Engineer: A tryptophan sits in a loop of the target, with two aromatic side chains of a 77-residue minibinder resting against it. The target is a bacterial Activator of Hsp90 ATPase homologue 1/2-like C-terminal domain-containing protein.

Target sequence: MTTAADTERRTERTMEKVFEIYIRTTPERLWEAITDTEMRSKYTFGTRIHTEWTPGARVEVGHPRTDGPLSEGEILEVDPPRRLVQTMRALWSDDVKAEGFSRITWEIQAISVDSCRLTVIHDQLREGANDELYGGWPMILSGLKTLLETGELLTTPGSLMYDS

Starting binder: GEAKRLLDELISALENDPKKNSESVRKIKSLAEQARKANREGDRERVIDLLQDALIWTSFIPDFYIMVIKIARAVLQ

Backbone model:
Amino acid sequence: MTTAADTERRTERTMEKVFEIYIRTTPERLWEAITDTEMRSKYTFGTRIHTEWTPGARVEVGHPRTDGPLSEGEILEVDPPRRLVQTMRALWSDDVKAEGFSRITWEIQAISVDSCRLTVIHDQLREGANDELYGGWPMILSGLKTLLETGELLTTPGSLMYDS
Amino acid sequence: GEAKRLLDELISALENDPKKNSESVRKIKSLAEQARKANREGDRERVIDLLQDALIWTSFIPDFYIMVIKIARAVLQ
Repeated sequence: MTTAADTERRTERTMEKVFEIYIRTTPERLWEAITDTEMRSKYTFGTRIHTEWTPGARVEVGHPRTDGPLSEGEILEVDPPRRLVQTMRALWSDDVKAEGFSRITWEIQAISVDSCRLTVIHDQLREGANDELYGGWPMILSGLKTLLETGELLTTPGSLMYDS
Repeated sequence: GEAKRLLDELISALENDPKKNSESVRKIKSLAEQARKANREGDRERVIDLLQDALIWTSFIPDFYIMVIKIARAVLQ
């Protein structure tokens, strides 16, 4: 019987990717950077997130230069300024669509009056999942840190592209 | 010049990538080839427009994102 074996195979092995950085900021400012559409676009390659930020709300991420959304998901937990849990299904190619839903957890821990640890846990990934689903996290988090600590965009030769 | 060299390098890297047949890599390569053609034609505005599109698709594959940024810098200087 392939049904029981298929179920066990599909549910037995998932993997997670954990990314952790330290940022000179407050939890409230970091929360704003994660949840404000304009701030988020500055370190997520121009994407725009749309959601009501309440448990059960749909999440949709798009970009002004693309047709249709780049990802979809649902908010599972919202505990400002400490914790956000959402699902995500990537939509930018058939290969990533086939990977289905995964989970993203953002955790903010104050470690001093002006510094935080940010932990991003991307889990419920199929073991061997297409690494496009999580490969962007280092650049995204580096851009977030740069933005909050300096006011400048890490990825900005983009500003130079508009000035020519 | 520098932009041509970097575009050639990017296209070569995409052609040799283990995932070269993936939809995402094929999209990036198509944009890079169009940008190379536009660069040869001296169409700076079109090169920049194509690189903006490429930045979207390479954000999921950071190694190529960095290469596109280098090309953008070369075009803008």

How do they fit together?

Analyst: That tryptophan is the target's W92, touched by the binder's W57 and F60. Binder helix 3 runs past the target's R65, while helix 4 meets the target's M139, P157 and M161. All structures and binding effects here come from computation rather than measurement.

Engineer: What does the binder substitution I69→V do to complex formation?

Analyst: It is predicted to leave it about the same. In helix 4, isoleucine touches the target's P157, whereas the shorter valine has no steady partner. Binder K19 also loses its hydrogen bond to target N130. Neither contact seems decisive here, and I69 stays.

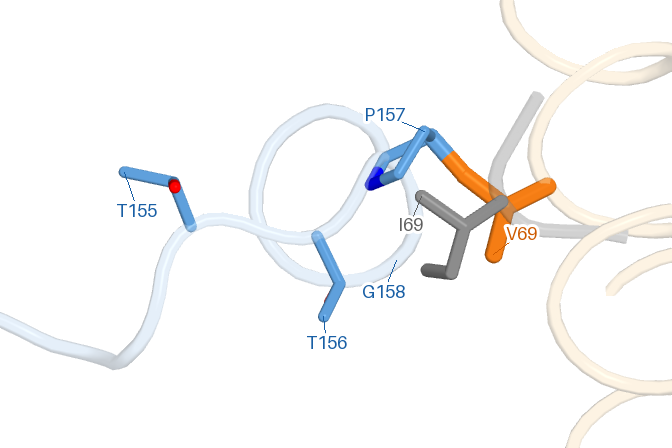
I69→V near target T155, T156, P157 and G158, with the old side chain gray, the new one orange and target residues blue. Throughout, dashed lines are the polar contacts of just the one model drawn; only those that persist from model to model count as bonds in the text.

Engineer: Is E23→R tolerated without loss of affinity?

Analyst: No, predicted affinity falls. This helix 2 glutamate lies against the target's S93 and hydrogen-bonds to the backbone of its D94, despite their like charges. Arginine forms a salt bridge with D94 instead, and binder Y65 loses target T155. The charge pairing apparently fails to repay those losses, so E23 stays.

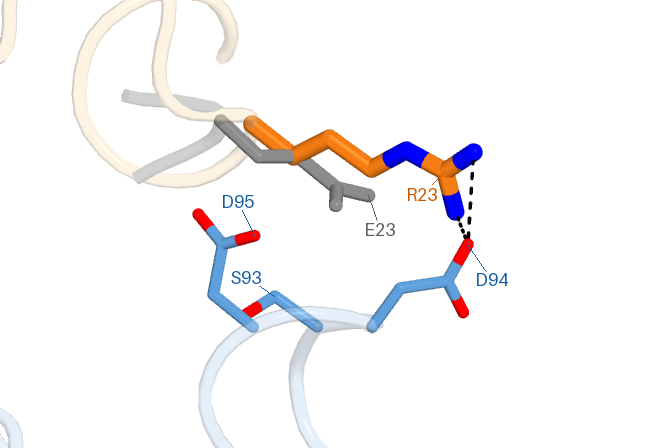
E23→R beside target S93, D94 and D95.

Engineer: Is K27→R likely to hurt the interaction?

Analyst: No, it is predicted to help. Lysine, in helix 2, only grazes the target's W92, while arginine hydrogen-bonds to that residue's backbone. Its longer reach and extra donors probably account for the gain, even though binder Y65 again loses target T155. R27 is carried forward.

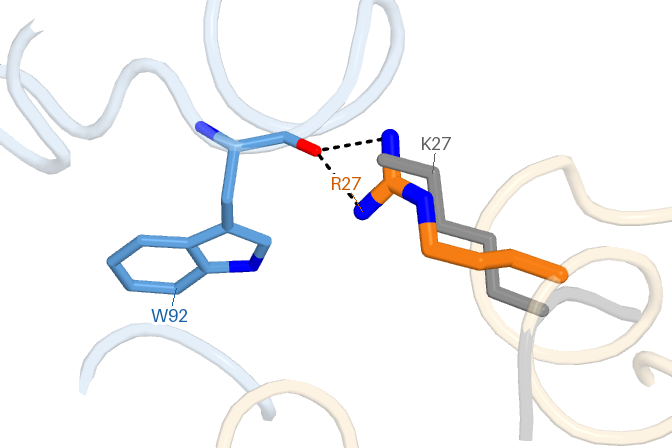
K27→R beside target W92.

Engineer: How does the I56→Y variant rank against the best design so far?

Analyst: Far below it in predicted binding. Isoleucine, in helix 3, nestles against the target's H63, R65 and T66. Tyrosine meets the target's T47 and L70 instead, and the binder shifts. Despite new contacts elsewhere, hydrogen bonds from binder E23 to target D94 and binder D49 to target R65 disappear. The ring seems too bulky for the original fit.

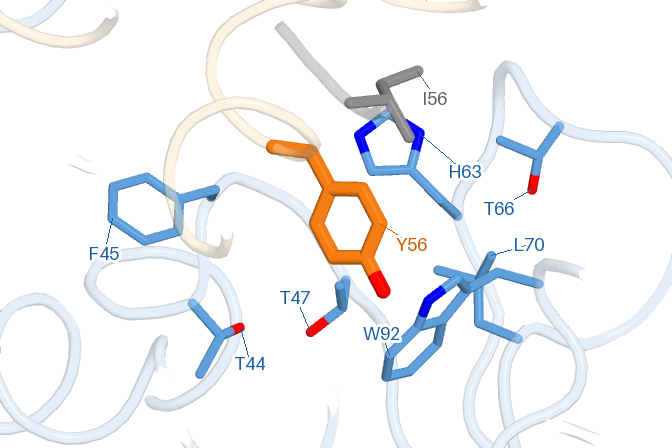
I56→Y among target residues including T47, H63, T66 and L70.

Engineer: What is the impact of I56→V on binding strength?

Analyst: Computed binding strength increases. Valine keeps the target's H63 and R65 but gives up its T66, and binder F60 now reaches target L70. A smaller branched side chain may let the neighbouring surfaces settle closer, which also fits the tyrosine result. V56 joins R27 in the best design so far.

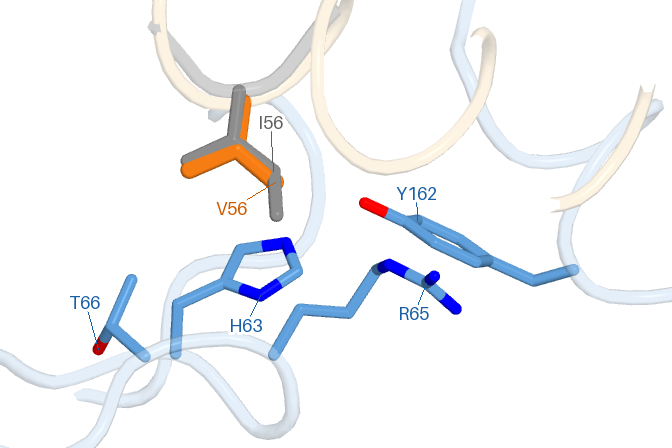
I56→V with target H63, R65, T66 and Y162.

Engineer: Predict how L55→R affects complex formation.

Analyst: It is expected to be essentially unaffected. This helix 3 leucine only brushes the target's M161. Arginine lies along the target's F45, Y162 and D163, forming a salt bridge with the last. The cost of desolvating and ordering a long, charged side chain may cancel those gains. L55 stays.

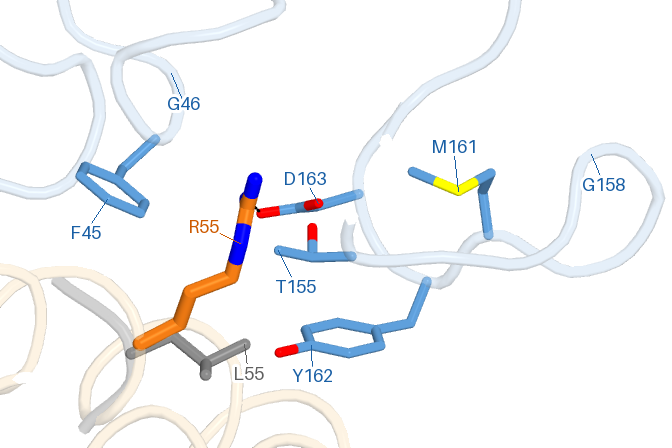
L55→R among target residues including F45, M161, Y162 and D163.

Engineer: Does affinity hold up with R27→E?

Analyst: No, modelled affinity drops sharply. Glutamate cannot donate arginine's hydrogen bond to the target's W92 backbone and finds no lasting contact. Binder W57 also loses target T66 and L70, and binder P62 replaces I66 against target M139. The arginine may therefore steady the packing beyond its own position.

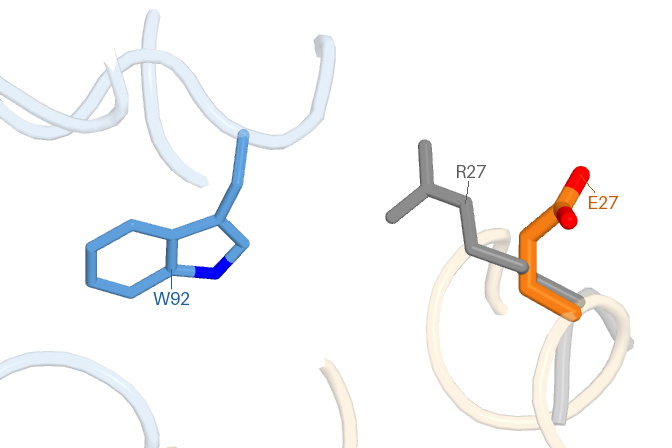
R27→E next to target W92.

Engineer: Would W57→L harm the interaction?

Analyst: Yes, it is predicted to. From helix 3, tryptophan spans the target's T66, L70 and W92, and leucine holds none of them consistently. Being hydrophobic seems insufficient here without the breadth of the indole ring. W57 is retained.

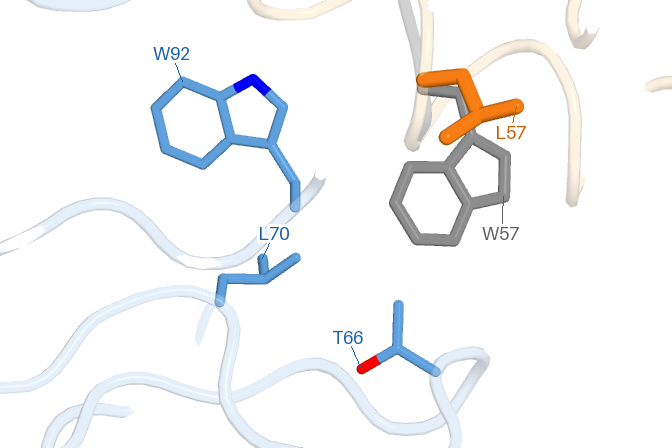
W57→L with target T66, L70 and W92.

Engineer: Where does R73→F rank against the best design so far?

Analyst: Above it in predicted binding. Neither side chain at this helix 4 position makes a steady contact with the target in this comparison, so the contacts do not explain the gain. F73 is carried forward with R27 and V56.

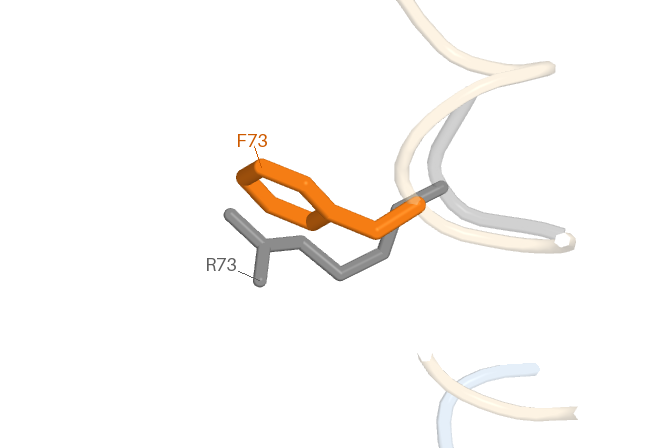
R73→F, with no target residue close enough to be drawn.

Engineer: Identify the effect of A72→G on binding strength.

Analyst: Predicted strength decreases. Alanine lightly touches the target's M161, and glycine just skims its L160. Binder I48 and Q52 both lose their packing against M161. Glycine may loosen helix 4, or the missing methyl may have supported that cluster. A72 stays.

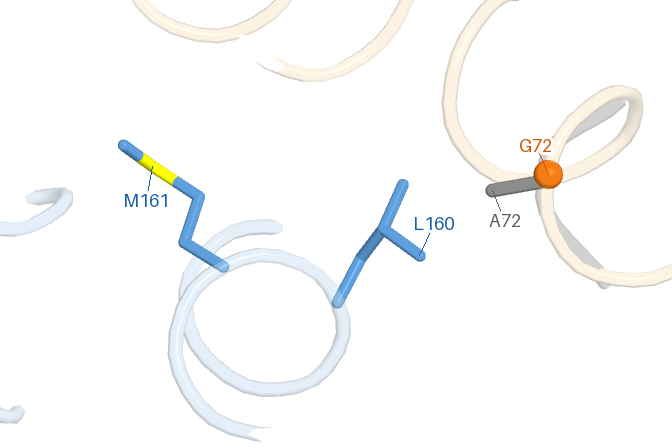
A72→G near target L160 and M161.

Engineer: What happens to complex formation with S59→Y?

Analyst: It is predicted to be strongly disfavoured. Serine, at the end of helix 3, sits against the target's F45. Tyrosine adds target T44, but binder K19, I48 and F60 lose their respective contacts with target N130, M161 and L70. A large ring here probably disturbs the fit across the interface.

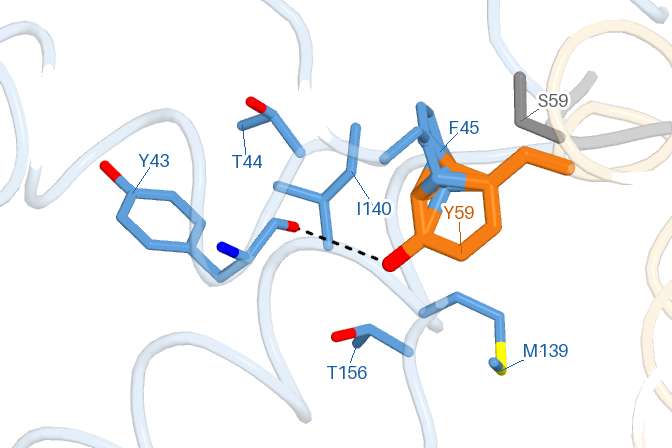
S59→Y among target residues including Y43, T44, F45 and M139.

Engineer: Can the binder take I66→H without losing affinity?

Analyst: No, computed affinity declines. Isoleucine in helix 4 rests on the target's M139, which histidine hardly reaches, and binder K19 loses its hydrogen bond to target N130. The nonpolar methionine likely suits an aliphatic partner better than a polar ring.

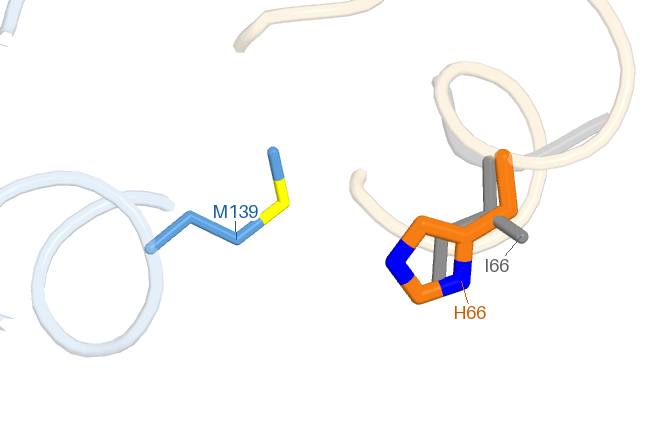
I66→H beside target M139.

Engineer: Is F60→Y likely to weaken the interaction?

Analyst: Yes, the predicted loss is large. Phenylalanine, in the loop after helix 3, contacts the target's L70, W92 and E132. Tyrosine keeps the last two but loses L70, and binder I66 parts from target M139. The only addition is a hydroxyl, which may lack room or be costly to bury.

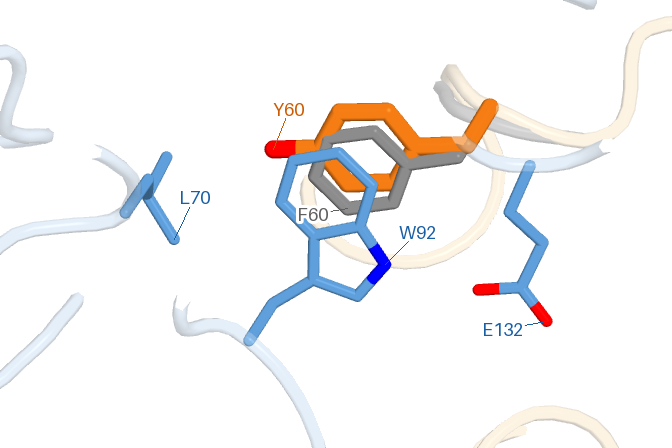
F60→Y with target L70, W92 and E132.

Engineer: With F73 now in the binder, how does R27→E rank?

Analyst: Far below the best design so far in modelled binding. As before, the hydrogen bond to the target's W92 backbone goes, binder W57 loses target T66 and L70, and binder I66 loses target M139. F73 does not appear to lessen the dependence on arginine.

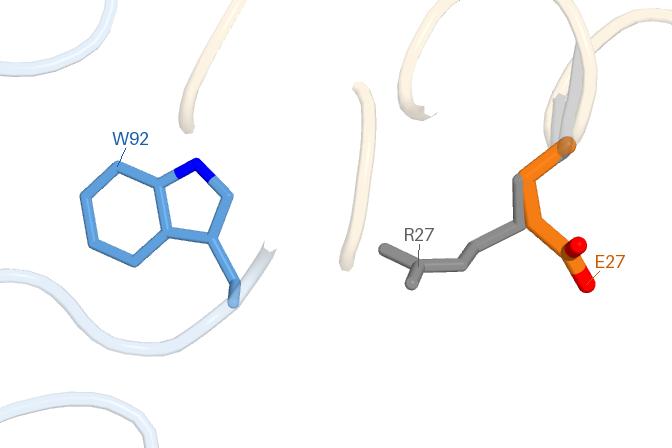
R27→E alongside target W92.

Engineer: How does S59→F affect binding strength?

Analyst: It is expected to decrease. Phenylalanine keeps serine's contact with the target's F45 and adds its T47, but binder F60 loses target L70 and binder I66 loses target M139. Both aromatic substitutions here gain a local contact while shedding others, which suggests crowding. S59 stays.

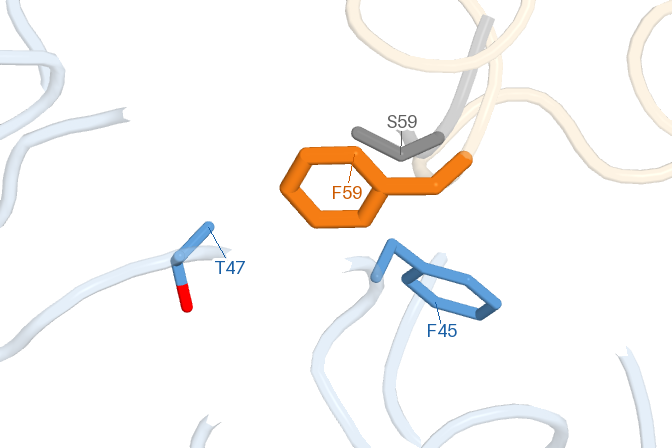
S59→F with target F45 and T47.

Engineer: Which design is best overall?

Analyst: The variant with K27→R + I56→V + R73→F, which ranks far above the start in predicted binding and has a confidently modelled interface.

Its sequence: GEAKRLLDELISALENDPKKNSESVRRIKSLAEQARKANREGDRERVIDLLQDALVWTSFIPDFYIMVIKIAFAVLQ

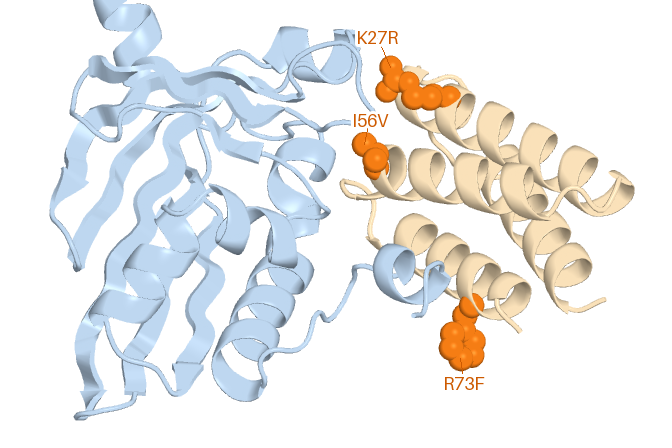
The whole final complex, with the target pale blue, the binder pale orange and the side chains from K27→R + I56→V + R73→F as orange spheres.

Engineer: What does this target want from a binder?

Analyst: The predictions favour a close fit around the target's W92 and L70, with a broad tryptophan at binder position 57, phenylalanine at 60, and arginine at 27 to reach the W92 backbone. They favour compact side chains nearby, valine at 56 and serine at 59. In helix 4 they prefer isoleucine at 66 against the target's M139, alanine at 72 and, for unclear reasons, phenylalanine at 73. The binder's D49 and D53 also form salt bridges with the target's R65, though no variant tests them.

The predictions argue against aromatic bulk at 56 or 59, a hydroxyl on the ring at 60, glutamate at 27, leucine at 57, histidine at 66 and glycine at 72. Nor do they reward a new salt bridge for its own sake: arginine is neutral at 55 and worse than glutamate at 23. An added contact has to be weighed against what the rest of the interface gives up.